The target is a C2 domain-containing protein from Pentapetalae, possibly one domain of it.

Target sequence: MADDNSDMIVYLHGDLDLKILEARCLPNMDLVSERIRLCFTAFNTCRKPFSGRGRKHPHHHKIITSDPYVTVCLAGATVARTRVISNSQNPIWNENFKIPLAHPVSQVEFQVKDNDVFGADMIGVATVSAQRVKSGEVIDEWFPIIGPNGKPPKPDAAVRIKMKFVEYETNPK

Starting minibinder sequence: MSEEARKLEKEIRYYEYYIRRLRENLAEEENKETGQNEEQRKYLRSELAQSLAELAAAKAKLAAL

Structure prediction before any mutation:
């Protein structure tokens, strides 16, 4: 019974009280993509007369850590977003949201992203089934973050989320 | 006829309550830093516009009964 509920669509009609506290064990972002962007930028900069033959190579790469933030998504829409925490693999947001909802959904997604100059890169997603949300239980848990390849982006990568959903008194069925 | 009217009245109360909640949440967001809360404000405004349209439609249907 419980395992079948992860795909179940339920109608969320109420207020979602949500706190996005922190994440842990976030990875450094994709160094290959970052190196490509840096090379592209350096190419545009290096068109000046001192075209780089006499310059020492740049210092060893700066360790590029994540600038993480979380978007909360359901029904195909972003309903909340945290601030960006600069240069942290263990960010602490402690942000509160009250989100009025009136949507049929199967799950609530917490998309953990890295903010950079060319846009945001997805670090991974944590999900909570809509049925669990609709139960109205008080949730305070570390949820695993699953990357685009279906695996955690780093062992033990997780986001800590507190939530409680309170249904409105008058619900159409 | 009575059943359809009752359903529409429940729908109207539903949207009136939701619109009130959306407006309250929008008022709370007005004093926050704009860059960090723009997605939430966009969501709330879109929901409010959609809910107002639904409320108007439900009221029109009830009046036609």
């Amino acid at each position: 019974m419980a395992d079948d509920n992860s795909d179940m669509i339920v109608y969320l009609h109420g207020d979602l009280d949500l706190k996005i506290l922190e994440a842990r064990c976030l990875p450094n972002m994709d160094l290959v993509s970052e190196r490509i962007r840096l090379c592209f930028t350096a190419f545009n900069t290096c068109r000046k007369p001192f075209s780089g033959r006499g310059r020492k190579h740049p210092h060893h790469h700066k360790i590029i850590t994540s600038d993480p933030y979380v978007t909360v998504c359901l029904a195909g829409a972003t309903v909340a977003r945290t601030r960006v925490i600069s240069n942290s693999q263990n960010p602490i947001w402690n942000e509160n949201f009250k989100i009025p909802l009136a949507h049929p959904v199967s799950q609530v997604e917490f998309q953990v992203k890295d903010n950079d100059v060319f846009g945001a890169d997805m670090i991974g997603v944590a999900t909570v089934s809509a049925q669990r949300v609709k139960s109205g239980e008080v949730i305070d848990e570390w949820f695993p973050i699953i990357g685009p390849n279906g695996k955690p982006p780093k062992p033990d990568a997780a986001v800590r989320i507190k939530m409680k959903f309170v249904e409105y008194e008058t619900n159409p069925k | 006829m009575s059943e359809e009217a009752r359903k529409l009245e429940k729908e109207i109360r539903y949207y009136e309550y939701y619109i009130r909640r959306l407006r309250e949440n929008l008022a709370e967001e007005e004093n926050k830093e704009t860059g960090q809360n723009e997605e939430q404000r966009k969501y709330l405004r879109s929901e409010l516009a959609q809910s107002l349209a639904e409320l108007a439609a439900a009221k029109a249907k009830l009046a036609a009964l």

None of these binders was made or tested, so all structures and binding effects are computed predictions.

The first variant combined Q36N and E47V in the binder's second helix. Q36 had rested against target R83, and E47 had hydrogen-bonded to target H103. Predicted affinity fell sharply, and the starting design remained the baseline. No reliable binding pose emerged. Valine cannot make the bond to H103 and asparagine has less reach than glutamine, so either change could have contributed.

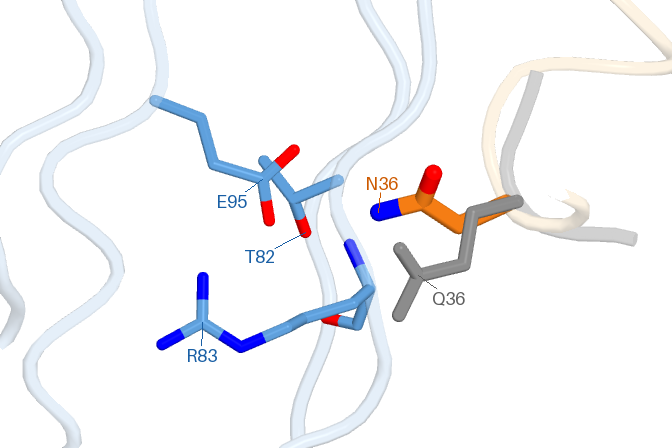
Q36N near target T82, R83 and E95, with the old side chain in gray, the new one in orange and target residues in blue. Only one of the repeated predictions is pictured each time, with dashes for its possible hydrogen bonds; the description keeps to bonds found in a majority of the models.

Y17Q and Q40I changed one residue in each of the first two helices. Y17 had lain against target Y168, while Q40 had hydrogen-bonded to the backbone of target K98. This variant was predicted to bind more tightly and became the baseline. Q17 kept the Y168 contact, I40 grazed target V79, K98 and I99, and binder E39 gained a contact with target A80. Isoleucine may suit this largely nonpolar patch, though the two changes were not separated.

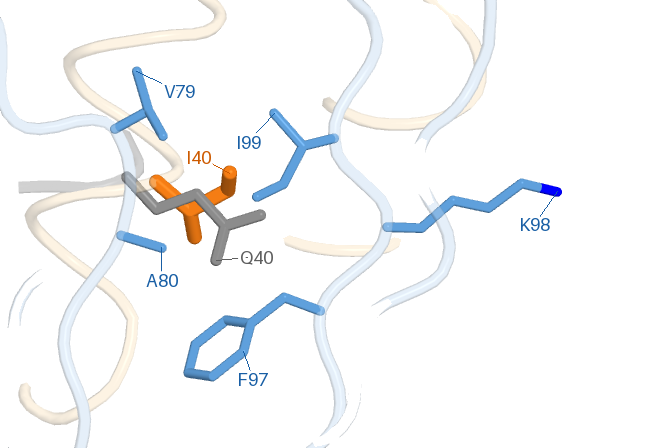
Q40I beside target V79, A80, K98 and I99.

Q17M and L22M placed two methionines in the first helix, where Q17 had touched target Y168 and L22 had touched target P100. The modelled interaction got much weaker, and both changes were dropped. With no dependable pose, there were no new contacts to explain the loss.

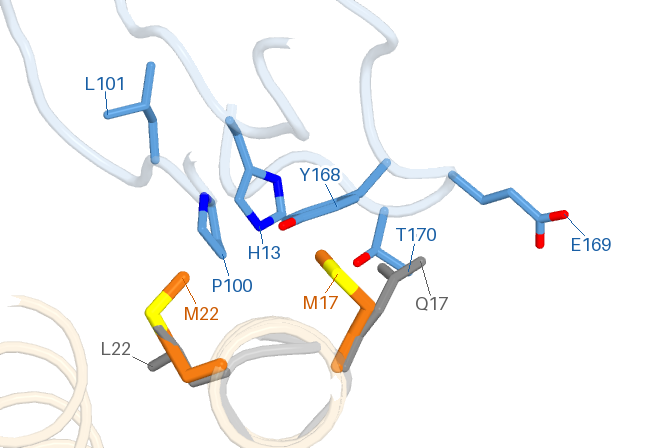
Q17M and L22M with target H13, P100, L101 and Y168.

Q36N was then paired with I40K. In the baseline, Q36 had only brushed target R81 and R83, and I40 had done the same with target V79, K98 and I99. The pair was predicted to bind far more weakly and was discarded. Its placement on the target was uncertain. Lysine would bring a positive charge to a nonpolar patch near target K98, a plausible penalty, but Q36N had now appeared in two much weaker variants and could share the responsibility.

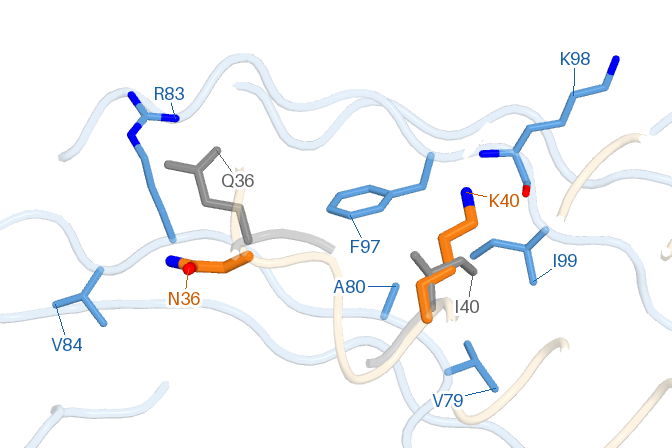
I40K and Q36N near target V79, A80, R83 and K98.

Y14I replaced a first-helix tyrosine that had hydrogen-bonded to target Y11 and leaned on target H13. Predicted affinity increased greatly, and the change was carried forward. I14 gave up the hydrogen bond but touched target H13, Y168 and T170, and binder K10 and R13 now reached T170 as well. Binder Y18 switched its hydrogen bond from the backbone of target P100 to H103, while binder R21 and N25 lost contacts with target Y168 and P100, respectively. The smaller side chain probably let the helix settle closer to the target loop around T170.

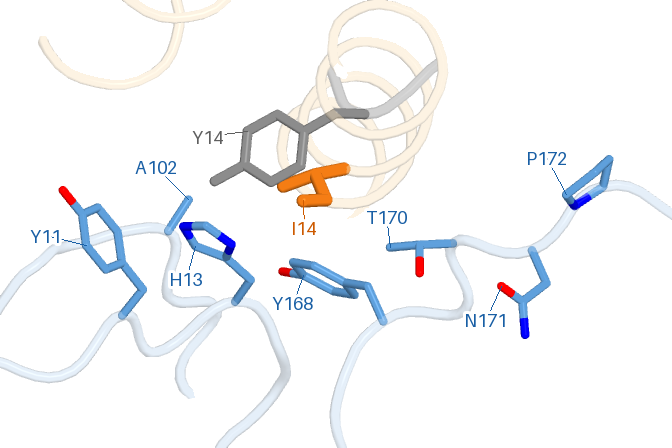
Y14I among target Y11, H13, Y168 and T170.

R21K and L22F altered neighbors in the first helix. R21 had formed a salt bridge with target D15 and lain against target P100 and the like-charged K98, while L22 had made slight contact with P100. This variant was predicted to bind much more weakly and was set aside. No credible pose was found. Lysine keeps the charge but lacks arginine's broad, flat end, and phenylalanine may have been too bulky beside P100.

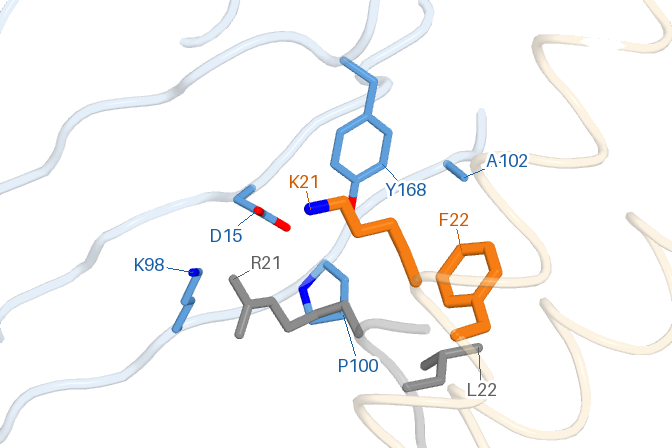
R21K and L22F with target D15, K98 and P100.

R13S, Y18D, R21Y and Q36D came together. Binder R13 had touched target T170, N171 and P172, hydrogen-bonding to the T170 backbone. Y18 had covered target P100, L101, A102 and Y168 and bonded to H103. R21 had paired with target D15, and Q36 had made a backbone hydrogen bond to target R81. The modelled interaction weakened greatly, leaving the baseline unchanged. The binder had no well-defined position. Losing both a central aromatic ring and the salt bridge was a likely cause, though no single change could be blamed.

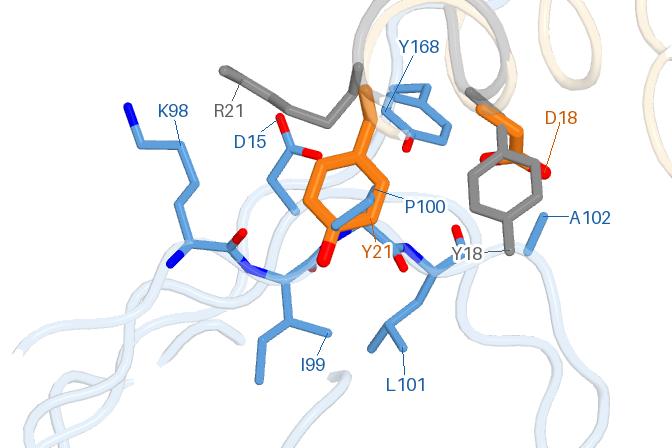
Y18D and R21Y near target D15, P100, L101, A102 and Y168.

R21K was next combined with T34S. R21 had contacted target D15, K98 and P100, whereas T34, in a binder loop, had no persistent partner. Predicted affinity decreased, and neither change was kept. K21 retained the D15 salt bridge but traded its packing against K98 and P100 for target Y168, and S34 still had no steady contact. Binder K10 and R13 lost target T170, and Y18's hydrogen bond returned to the P100 backbone, undoing part of the rearrangement seen with Y14I. This suggested that arginine's shape mattered along with its charge, although an effect of T34S could not be excluded.

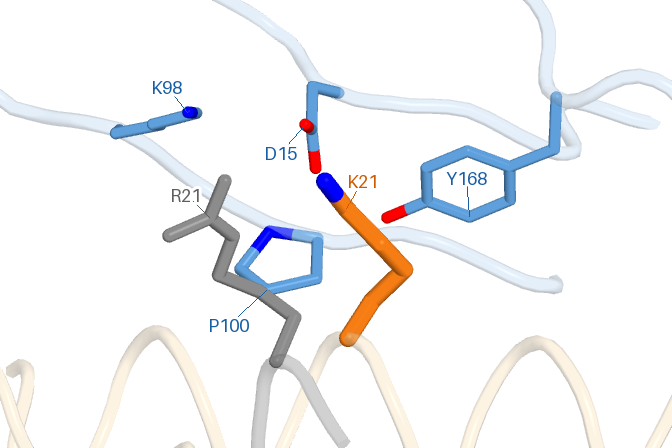
R21K beside target D15, K98, P100 and Y168.

I40P changed a second-helix residue that by now sat against target T78, V79 and A80. The variant was predicted to bind far more weakly, so isoleucine stayed. P40 still touched V79 and A80 but not T78, and binder E39 lost its hydrogen bond to T78. Proline lacks a backbone NH and may have distorted the helix, besides offering the target strand less surface.

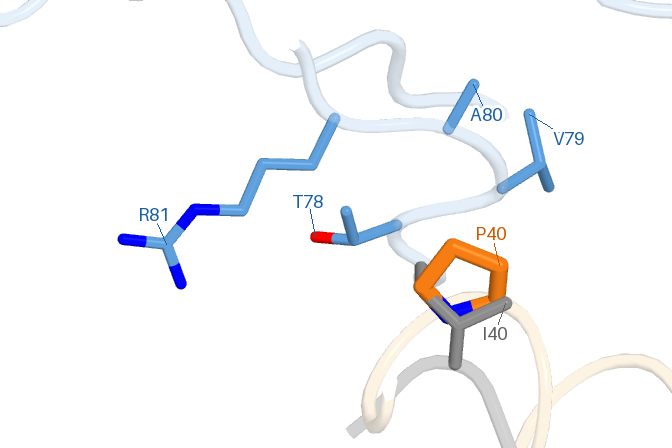
I40P against target T78, V79 and A80.

Y18N, L22F, E39Q and I40A spanned both helices. Y18 had contacted target P100 through H103 and Y168, and L22 had skimmed P100. E39 had hydrogen-bonded to target T78, and I40 had covered T78 through A80. There was a large drop in predicted affinity, and the set was abandoned. No trustworthy pose was obtained. Shrinking Y18 and I40 probably removed packing surface from both helices at once, but the four effects could not be told apart.

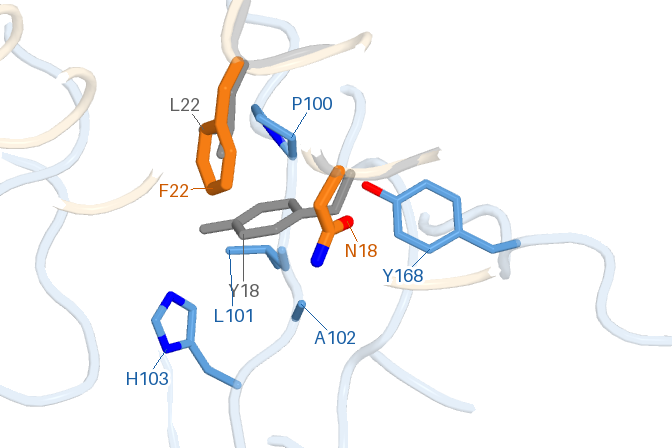
Y18N and L22F with target P100, L101, A102, H103 and Y168.

Q17W replaced a glutamine that had rested on target Y168 and hydrogen-bonded to the backbone of target E169. The modelled interaction became much weaker, and Q17 was retained. The complex could not be modelled with confidence. Tryptophan may have been too large or unable to reproduce the backbone bond. A preference for a slim polar residue would also fit the earlier variants with tyrosine and methionine here.

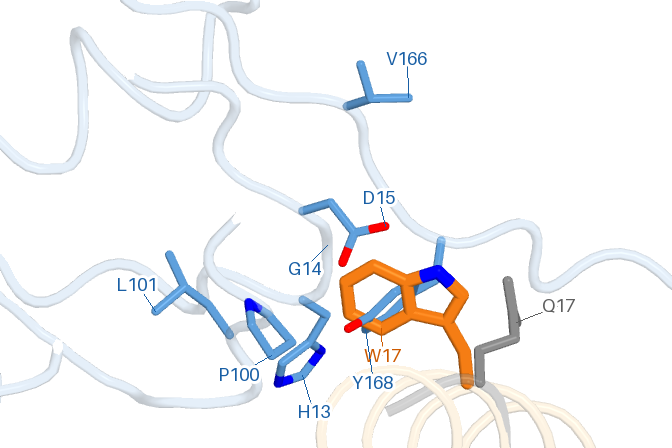
Q17W near target H13, D15, V166 and Y168.

E47L substituted a nonpolar side chain for the second-helix glutamate that had hydrogen-bonded to target H103. Predicted affinity decreased steeply, and the baseline stood. No convincing pose remained. Like valine in the first variant, leucine offers histidine no hydrogen-bonding partner, and this single change suggested that the polar contact was important.

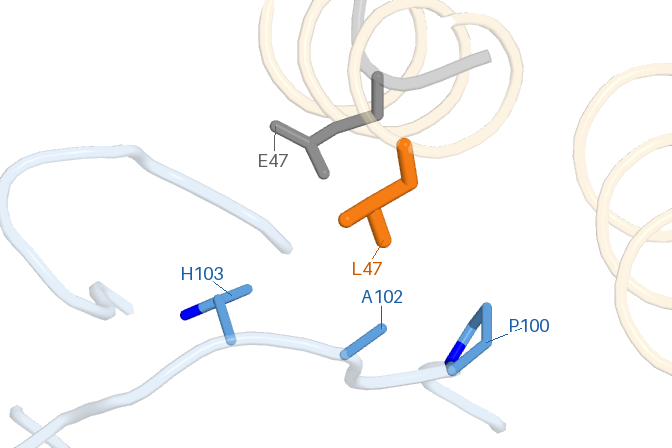
E47L beside target P100, A102 and H103.

L22V, Q36D, N37A and L44F were introduced together. L22 had lightly touched target P100, Q36 had made its backbone hydrogen bond to target R81, and neither N37 nor L44 had a lasting target contact. This variant was predicted to bind more tightly, and all four changes entered the baseline. V22 sat against P100, D36 formed a salt bridge with R81, and F44 reached target V79 and P100, while A37 made no steady contact. Binder T34 also met R81, and Y18 lost its bond to target H103. The charge pair and fuller nonpolar packing were plausible sources of the gain, but neither was isolated.

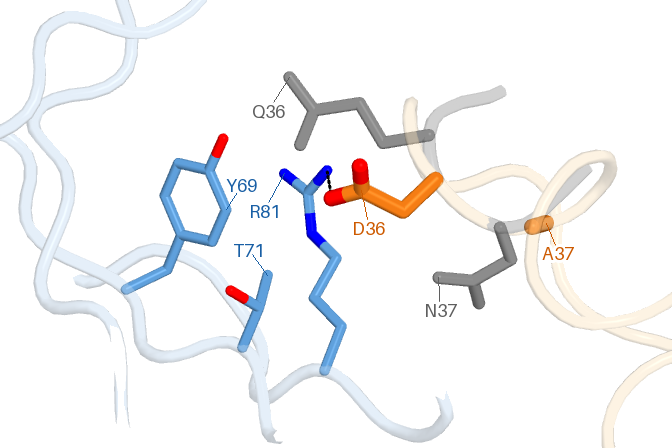
Q36D and N37A with target Y69, T71 and R81.

R21I replaced the arginine that had paired with target D15 and lain along target K98 and P100. Modelled binding was far weaker, and the change was not adopted. The binder shifted on the target, leaving I21 against target L31. Isoleucine removed the like-charge approach to K98 but also the salt bridge, so R21 had probably helped fix the binder's position.

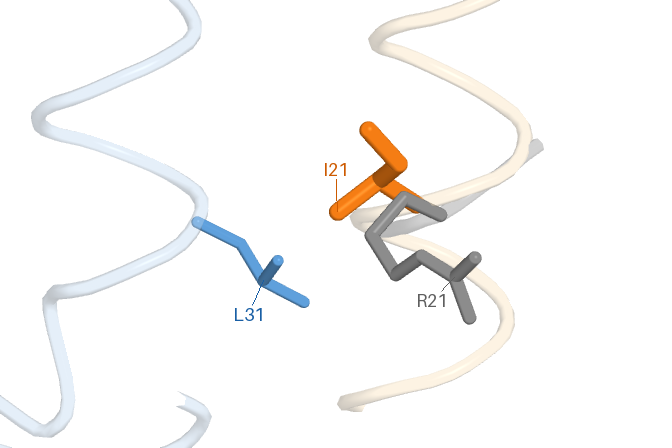
R21I with target L31.

N25R and D36V changed two polar contacts. N25, in the first helix, had hydrogen-bonded to the backbone of target K98, and D36 had formed the salt bridge with target R81. The variant was predicted to bind more weakly and was not carried forward. R25 bonded to the backbone of target V79 instead and touched P100, while V36 still touched R81 but could not pair with its charge. The lost salt bridge was a likely cost, though N25R may also have contributed.

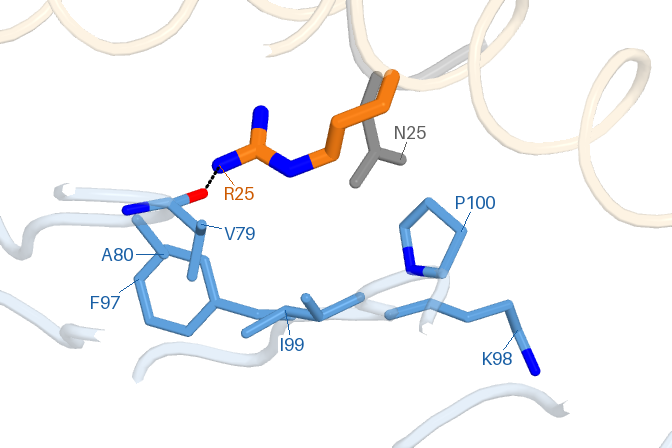
N25R among target V79, K98, I99 and P100.

R13Y, I40W, F44M and E47K formed another variant. Binder R13 had contacted target T170 through P172, I40 had covered target T78 through A80, F44 had spanned target V79 and P100, and E47 had bonded to target H103. Predicted affinity decreased greatly, and the baseline was kept. Y13 added target E169 to its contacts, and K47 still bonded to H103. However, W40 touched only V79, M44 touched only P100, and binder K10 and I14 lost target T170. Poorer packing along both helices may explain the result, without singling out one change.

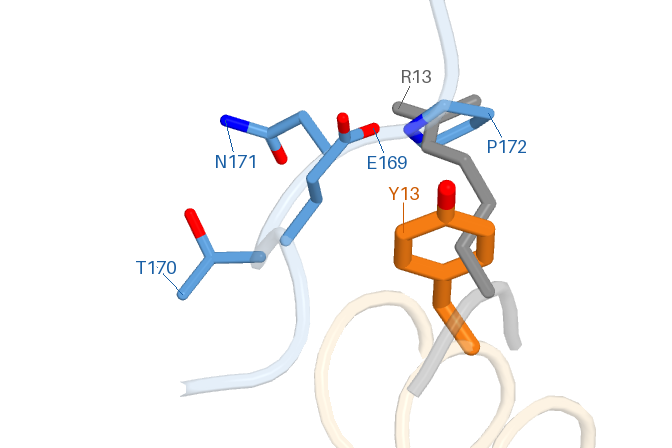
R13Y against target E169, T170, N171 and P172.

The best design overall carried Y14I, Y17Q, L22V, Q36D, N37A, Q40I and L44F. It had a confidently modelled interface and was predicted to bind far more tightly than the starting design.

Final sequence: MSEEARKLEKEIRIYEQYIRRVRENLAEEENKETGDAEEIRKYFRSELAQSLAELAAAKAKLAAL

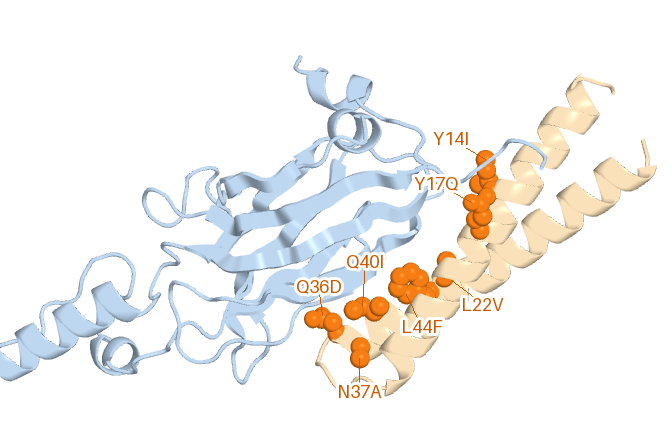
The final complex, with the target in pale blue, the binder in pale orange and side chains that differ from the start as orange spheres.

On the binder's first helix, the predictions favored a compact nonpolar residue at 14, against target H13 and T170, and arginine at 21, paired with target D15. They also favored a slim polar residue at 17, beside target Y168 and E169. Tyrosine at 18 covered target P100 through A102 and Y168, though it was only ever replaced alongside other changes. On the second helix, they favored isoleucine at 40, against target T78 through A80, and glutamate at 47, bonded to target H103. Valine at 22 and phenylalanine at 44 around target P100, and aspartate at 36 opposite target R81, were supported as a group. The clearest choices to avoid were tryptophan at 17, isoleucine at 21, proline at 40 and leucine at 47, each of which greatly reduced predicted affinity on its own.